# Mutating a nanobody against a YchJ-like protein

The target was a YchJ-like middle NTF2-like domain-containing protein from an unclassified Gordonia.

Target sequence: MGNVMNTQQTYRCPCTSGLVFDDCCRPILTGHKRAVTAESLVRTRFCAHVVRDYDYLLQTWHPVTRPVTLDLPARRFWYWLDIDAVVGGGPQEDTGSVAYTAYRRDGQEHASISELAHLERYHGWWVYRSGEAMGD

Starting nanobody, numbered sequentially along the chain: QVQLQESGGGLVQAGGSLRLSCAASGSTISDHSLGWYRQAPGKQRELLASIGSNGFALYADSVKDRFTISRDNAKNTVYLQINSLKPEDTAVYYCNSRYVSRSITLLRYWGQGTQVTVSS

Predicted starting complex, target first:
């Protein structure tokens, strides 16, 4: 008698860390784990954009800066993330900055956004506070 | 396939309390993220509270001291205790359930809503 089907497909994390999704951002998105660093939060929020997880994005946005509306267009597909620099944001710190470039496709049009994200702890949890465009 | 059914709404006097329930059927929700929203007439739908699969709860600042989200996985149900109600809390209250699969897919489910009306 053979085993019950064991056919899990392994998917790399969309945040482009090289890790399996289930070992990277998925546990954080599901609320099983919390982001330990500012960089981890940026990676997980990118994955939230990929899967259009509106609620995760709002939950991890500082209330003072949280947008009134958050548009996640169905024809927008995020497909690559580069972490360009990380300043602070470690497990023992309360603030951090992450410069990143995210790549998307809007229908057939390719685009990217580069941002210096500012992250901080809010009630002990990393949240996105604000960001500055880095050109493009 | 998850179906969500809210209950526990109704008319209540200001200062009162209600316990909203959202029962899921079709599949277990133990590894889902769960949330409560509300929408008043003419306003945008508002996230009030969420609770992760590991029980971590987050709240909107506007309701942090008055509302409590909880989950009972054995009953496949999420709750919102809403205390110290004000007329401004009058809205339709919705639950939702979100599951992010290992295959990088979001499955999102919404209930039909339950009306909460707070009289002055």
């Amino acid at each position: 008698m053979g085993n019950v089907m064991n056919t899990q497909q392994t998917y790399r994390c969309p945040c482009t860390s090289g890790l399996v999704f289930d070992d990277c951002c998925r546990p954080i998105l599901t609320g099983h784990k919390r982001a330990v660093t500012a960089e981890s939060l940026v990676r997980t929020r990118f994955c939230a954009h990929v899967v259009r997880d509106y609620d995760y994005l709002l939950q991890t946005w500082h209330p003072v800066t949280r947008p009134v509306t958050l548009d996640l267009p169905a024809r927008r597909f995020w497909y690559w993330l580069d972490i360009d620099a990380v300043v602070g944001g470690g497990p023992q710190e309360d603030t951090g900055s992450v410069a990143y470039t995210a790549y998307r496709r809007d229908g057939q049009e390719h685009a990217s956004i580069s941002e210096l994200a500012h992250l901080e702890r809010y009630h002990g949890w990393w949240v996105y506070r604000s960001g500055e465009a880095m050109g493009d | 396939q998850v179906q969500l059914q809210e209950s526990g709404g109704g008319l209540v006097q200001a200062g009162g309390s209600l316990r909203l329930s959202c029962a899921a059927s079709g599949s277990t929700i133990s590894d889902h993220s769960l949330g409560w929203y509300r929408q008043a007439p003419g306003k945008q739908r508002e996230l009030l509270a969420s609770i992760g699969s590991n029980g971590f709860a987050l709240y909107a600042d506007s309701v942090k001291d008055r509302f409590t989200i909880s989950r009972d996985n054995a009953k496949n149900t999420v709750y919102l205790q809403i205390n110290s109600l004000k007329p401004e809390d009058t809205a339709v209250y919705y639950c939702n359930s979100r599951y992010v699969s290992r295959s990088i897919t979001l499955l999102r489910y919404w209930g039909q809503g339950t009306q909460v009306t707070v009289s002055s």

All structures here were modelled, and every effect on binding is a prediction drawn from the modelled interface rather than a measurement.

## G52H/R102Y

The G52H/R102Y mutant underperformed its parent, the starting nanobody, in silico. In CDR2, G52 had only grazed target T30 and G31, whereas histidine packed against target G31, Y56 and Q59 and hydrogen-bonded to Q59. However, the neighboring binder residues S33, S53 and N54 lost hydrogen bonds to the target backbone at T30 and H32, suggesting that the added bulk disturbed the loop's fit.

In CDR3, tyrosine at 102 kept the packing on target R26 and reached Q8 and Q9, but gave up the arginine's salt bridge to target D22. Either mutation could have been responsible, and neither was kept.

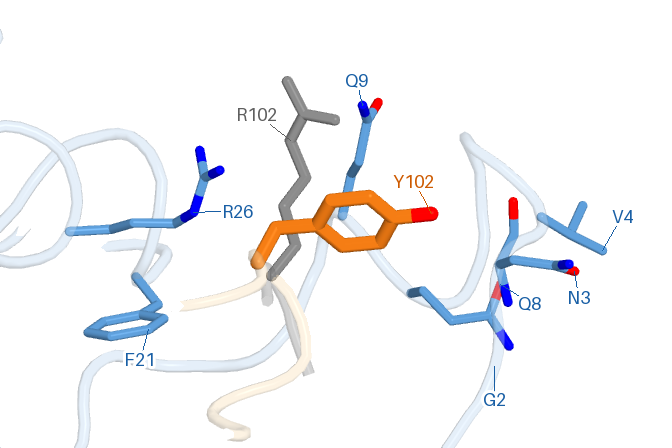
R102Y near target Q8, Q9, F21 and R26, with the old side chain in gray, the new one in orange and target residues in blue. The close-ups each come from a single predicted structure, whose polar contacts are dashed; the text counts only contacts that most of the models share.

## S50D/R108Y

S50D/R108Y ranked worse than the parent. Aspartate at CDR2 position 50 preserved the serine's hydrogen bond and packing with target Q59. In CDR3, R108 had hydrogen-bonded to the backbone of target R52, but tyrosine merely brushed D55. Both mutations made the binder more negative, which may have been unfavorable near the acidic target residues D53 and D55.

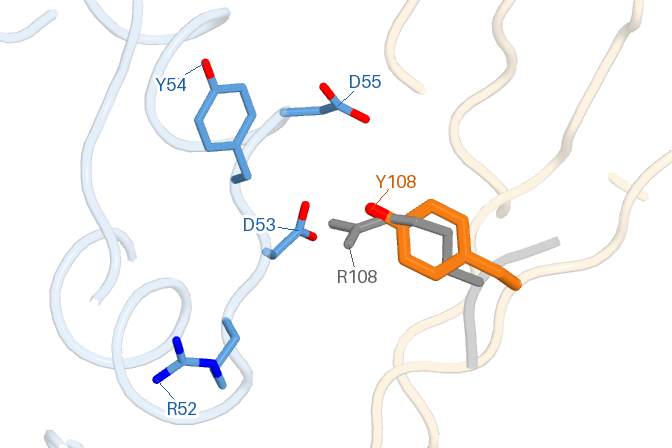
R108Y beside target R52, D53, Y54 and D55.

## I104V

Shortening CDR3 residue 104 with I104V left the ranking essentially unchanged. Valine packed on target Y11, P14 and F21, just as isoleucine had. This hydrophobic patch apparently accepted either branched side chain, and the parent was retained.

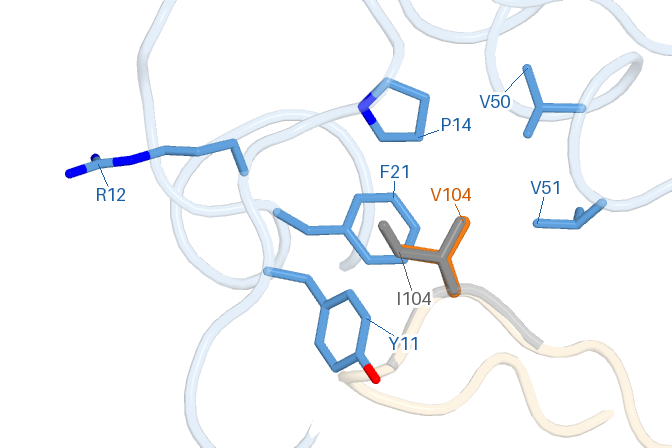
I104V among target Y11, P14, F21, V50 and V51.

## S50K/R102L

The S50K/R102L mutant ranked far worse, and the model could not place it reliably on the target. Lysine replaced a small hydrogen-bonding partner of target Q59 with a long, charged chain, while leucine removed the charge that had paired with target D22. Both were plausible liabilities, but there were no trustworthy new contacts from which to judge them.

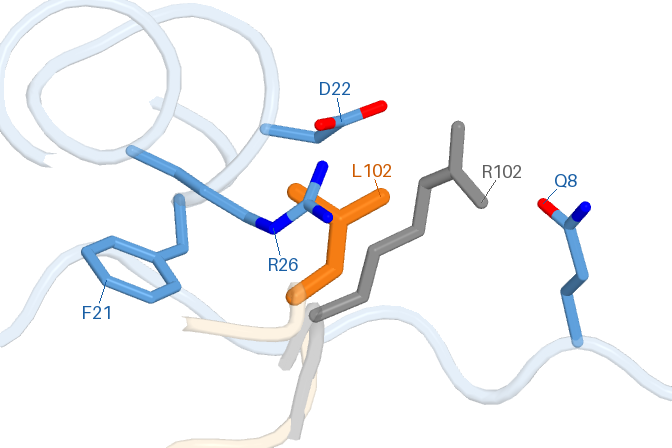
R102L overlaid on the parent's pose, near target Q8, F21, D22 and R26.

## T105I

T105I performed about as well as the parent in silico and was not adopted. This CDR3 threonine had made only glancing contact with target V51, and isoleucine found no consistent partner. The extra hydrophobic surface seemed to have nothing to pack against.

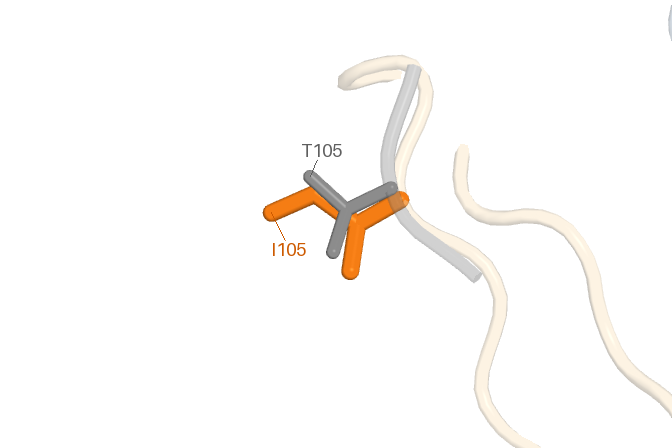
T105I, with no target residue close enough to be drawn.

## S101E

With S101E, the nanobody underperformed by a wide margin in silico. The CDR3 serine had lain at the edge of target F21 and R26, hardly touching them. Glutamate might have been expected to pair with that arginine, yet no dependable binding pose emerged. Repulsion by target D22 or a change in loop shape was conceivable, but the cause remained unresolved.

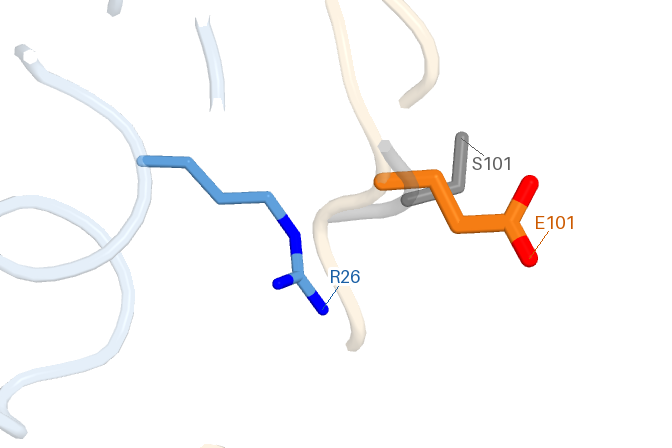
S101E overlaid on the parent's pose, beside target R26.

## L58S

L58S outperformed the parent in silico. The binder's leucine, in CDR2, had packed on target Q59 and W125, whereas serine only skimmed Q59. The contacts did not explain the gain, since packing was lost and nothing replaced it. Leucine may simply have been an awkward fit there. This mutant became the new parent.

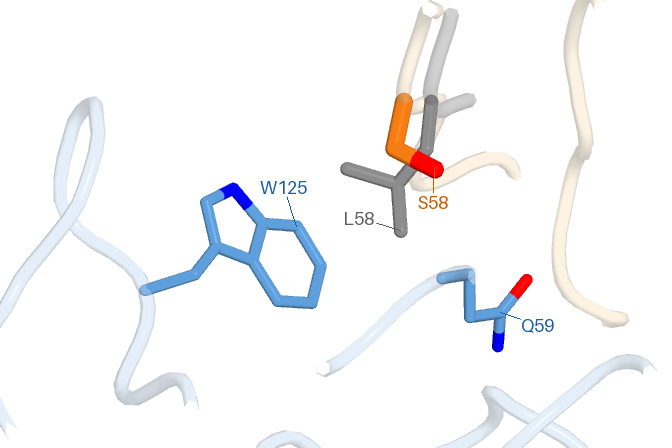
L58S next to target Q59 and W125.

## N96K/S101L

Against the new parent, N96K/S101L ranked far worse. At the base of CDR3, lysine turned the asparagine's hydrogen bond with target D55 into a salt bridge, while leucine at 101 stayed as peripheral to target F21 and R26 as serine had been. Elsewhere, binder L47, K64 and R108 lost their packing on target L58, H123 and Y54, respectively. Those scattered losses suggested a shifted fit that the salt bridge could not offset, although neither mutation could be singled out.

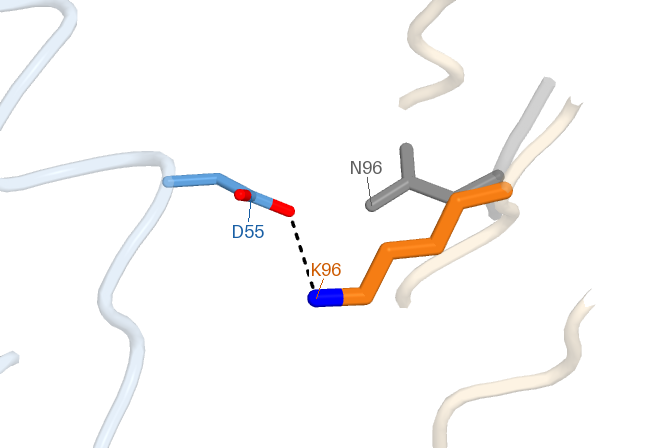
N96K beside target D55.

## S50Q

The ranking held steady with S50Q. Serine had hydrogen-bonded to target Q59. The longer glutamine packed on Q59 and D55 and bonded to the D55 backbone instead, while binder L47 lost its packing on Q59. The exchange appeared roughly even, so the parent stayed.

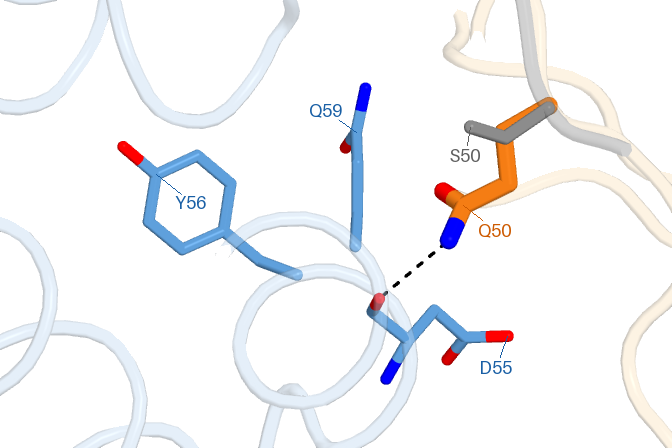
S50Q with target D55, Y56 and Q59.

## S101Q

S101Q ranked level with the parent and was set aside. Like serine, glutamine scarcely met target F21 and R26. Binder S53 gained a hydrogen bond to the backbone of target H32, and binder S50 lost its bond to Q59. Because glutamine is about the size of glutamate, this result pointed to charge rather than bulk as the problem with S101E.

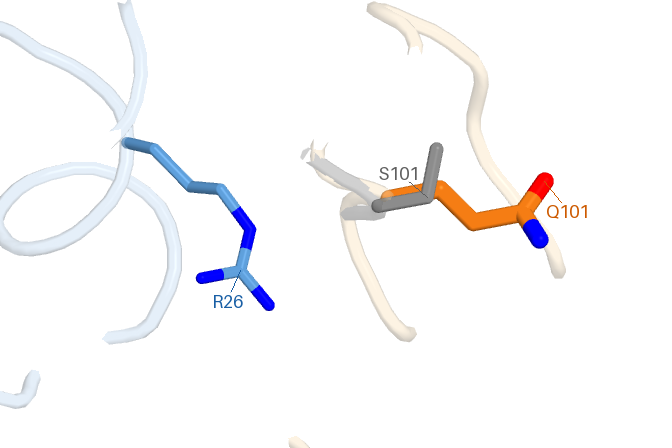
S101Q near target R26.

## S101N

The shorter amide of S101N underperformed the parent in silico. Asparagine also made only marginal contact with target F21 and R26. Binder S53 even gained a backbone hydrogen bond with target G31, and binder V100 gained packing on V51, so the contacts offered no explanation. The side chain at 101 may have mattered more for the shape of CDR3 than for touching the target.

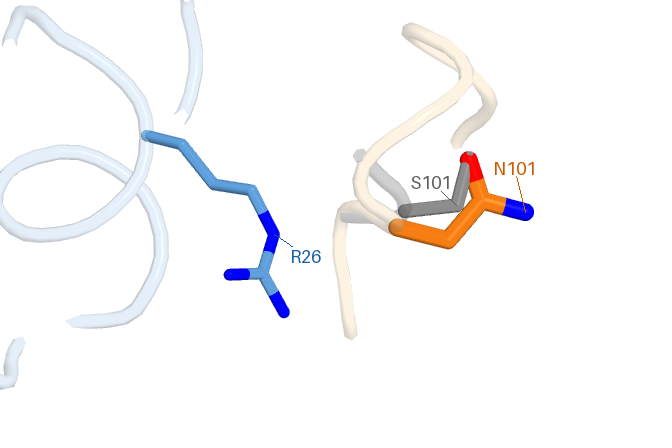
S101N near target R26.

## A57K

A57K ranked neither better nor worse and was not carried forward. The CDR2 alanine had brushed target W125, and the lysine hydrogen-bonded to target R34 through its own backbone. Such a bond does not require a lysine side chain, so the added charge appeared to contribute little.

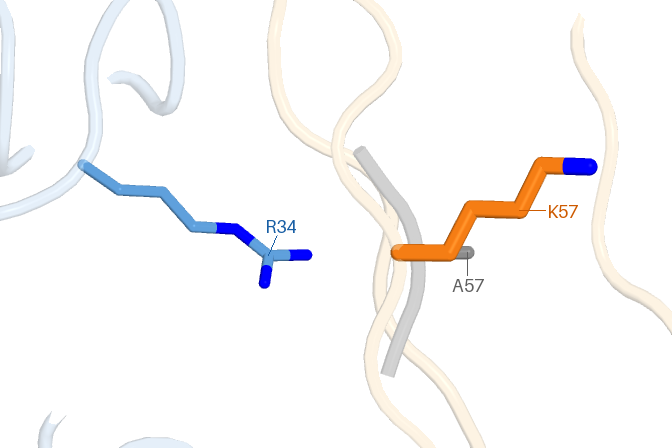
A57K beside target R34.

## Y99N/R108Y

The two CDR3 mutations Y99N/R108Y ranked far worse than the parent. Y99 had hydrogen-bonded to target R26, which the shorter asparagine hardly reached. In this parent, R108 bonded to the backbone of target R52, packed on Y54 and formed a salt bridge with D55. Tyrosine packed on and hydrogen-bonded to D55, but lacked the charge and the other contacts. Binder S53 also lost its bonds to target T30. New hydrogen bonds from binder R98 to target L29 and Q59 apparently did not compensate.

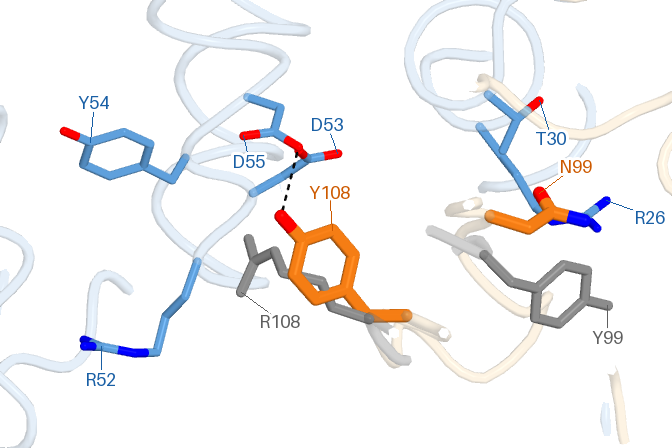
Y99N and R108Y with target R26, T30, R52, D53, Y54 and D55.

## S58L/R108D

S58L/R108D underperformed heavily in silico. Restoring leucine at binder position 58 brought back packing on target Q59, but undid an earlier gain. Aspartate at 108 held none of the arginine's contacts with target R52, Y54 and D55, and was probably repelled by the acidic patch. Binder L47 and K64 lost packing as well. The reversion likely accounted for part of the drop, and the charge reversal plausibly deepened it.

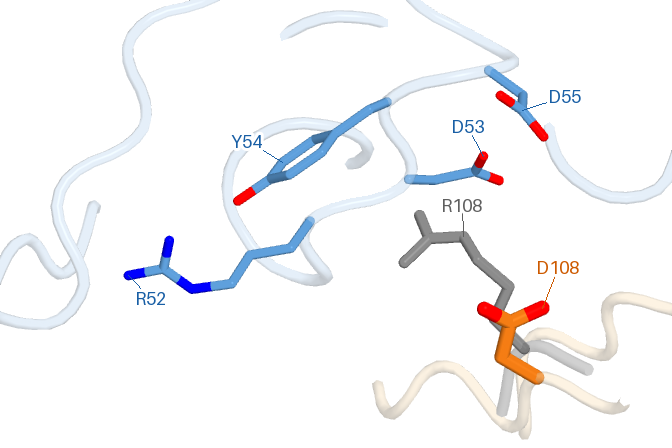
R108D near target R52, D53, Y54 and D55.

## S50Y/F56M

A worse ranking followed the CDR2 mutations S50Y/F56M. Tyrosine at 50 traded the hydrogen bond to target Q59 for packing on Q59 and W125. Methionine at 56 kept the phenylalanine's packing on target R34 and W125 and added K33. Meanwhile, binder N96 lost its hydrogen bond to target D55, and binder L47 left target L58. The added packing may have come at the expense of polar contacts, though the two mutations were not separated.

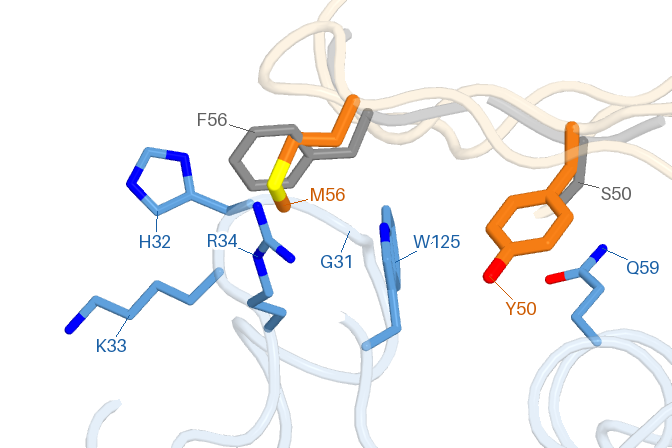
S50Y and F56M with target G31, H32, K33, R34, Q59 and W125.

## S50T/S58Y

S50T/S58Y outperformed the parent in silico and was kept. Threonine at 50 preserved the hydrogen bond to target Q59. At 58, where serine had made little contact, tyrosine packed on target Q59 and W125 and hydrogen-bonded to R66. Binder D61 gained packing on target Y122, although binder S33 and S53 each lost a hydrogen bond to the T30 backbone and binder L47 lost its packing on target L58.

Tyrosine could both pack and form a side-chain hydrogen bond, which leucine could not, and this may explain why it fared differently. It was never tested without S50T, however, so the gain belonged to the pair.

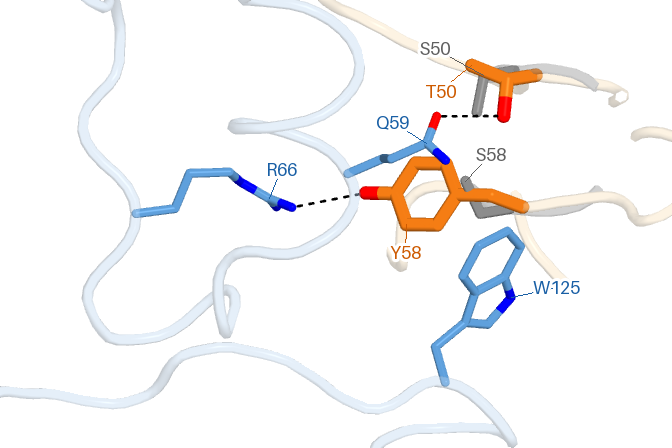
S50T and S58Y with target Q59, R66 and W125.

## The resulting nanobody

The best design overall differed from the start by S50T/L58Y. It ranked far better than the starting nanobody, and its interface was predicted with confidence.

Final sequence: QVQLQESGGGLVQAGGSLRLSCAASGSTISDHSLGWYRQAPGKQRELLATIGSNGFAYYADSVKDRFTISRDNAKNTVYLQINSLKPEDTAVYYCNSRYVSRSITLLRYWGQGTQVTVSS

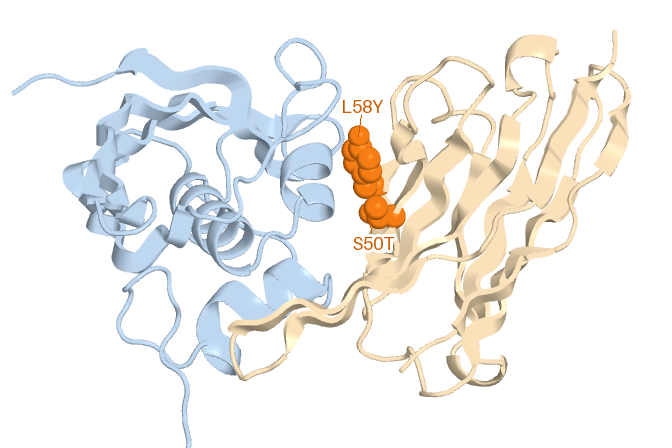
The whole final complex, with the target in pale blue, the binder in pale orange and the side chains that differ from the start as orange spheres.

## What the target wants from a binder

The predictions favored positive and hydrogen-bonding side chains around the target's acidic residues. Binder R98 paired with target D53 and D55, R108 with D55, and R102 with D22, while binder Y37 and N96 also hydrogen-bonded to D55. Every mutant that replaced R102 or R108 ranked worse, though each carried a second mutation.

Hydrophobic CDR3 residues covered the adjacent surface, with V100 on target F21 and L29, L106 on V51, and isoleucine or valine at 104 on Y11, P14 and F21.

In CDR2, the models favored threonine at 50, bonded to target Q59, together with tyrosine at 58, reaching Q59, W125 and R66. Serine or glutamine also served at 50, and serine was preferred to leucine at 58. Binder S53 and N54 held the target backbone from T30 to H32, and F56 packed on target H32, K33 and R34.

The predictions argued against glutamate or asparagine at binder position 101. Less certainly, because they were tested in pairs, they also disfavored charged residues or tyrosine at 50, histidine at 52, lysine at 96, asparagine at 99 and aspartate at 108. Several of these mutants gained contacts yet ranked worse, so a new contact alone was a poor guide to predicted binding.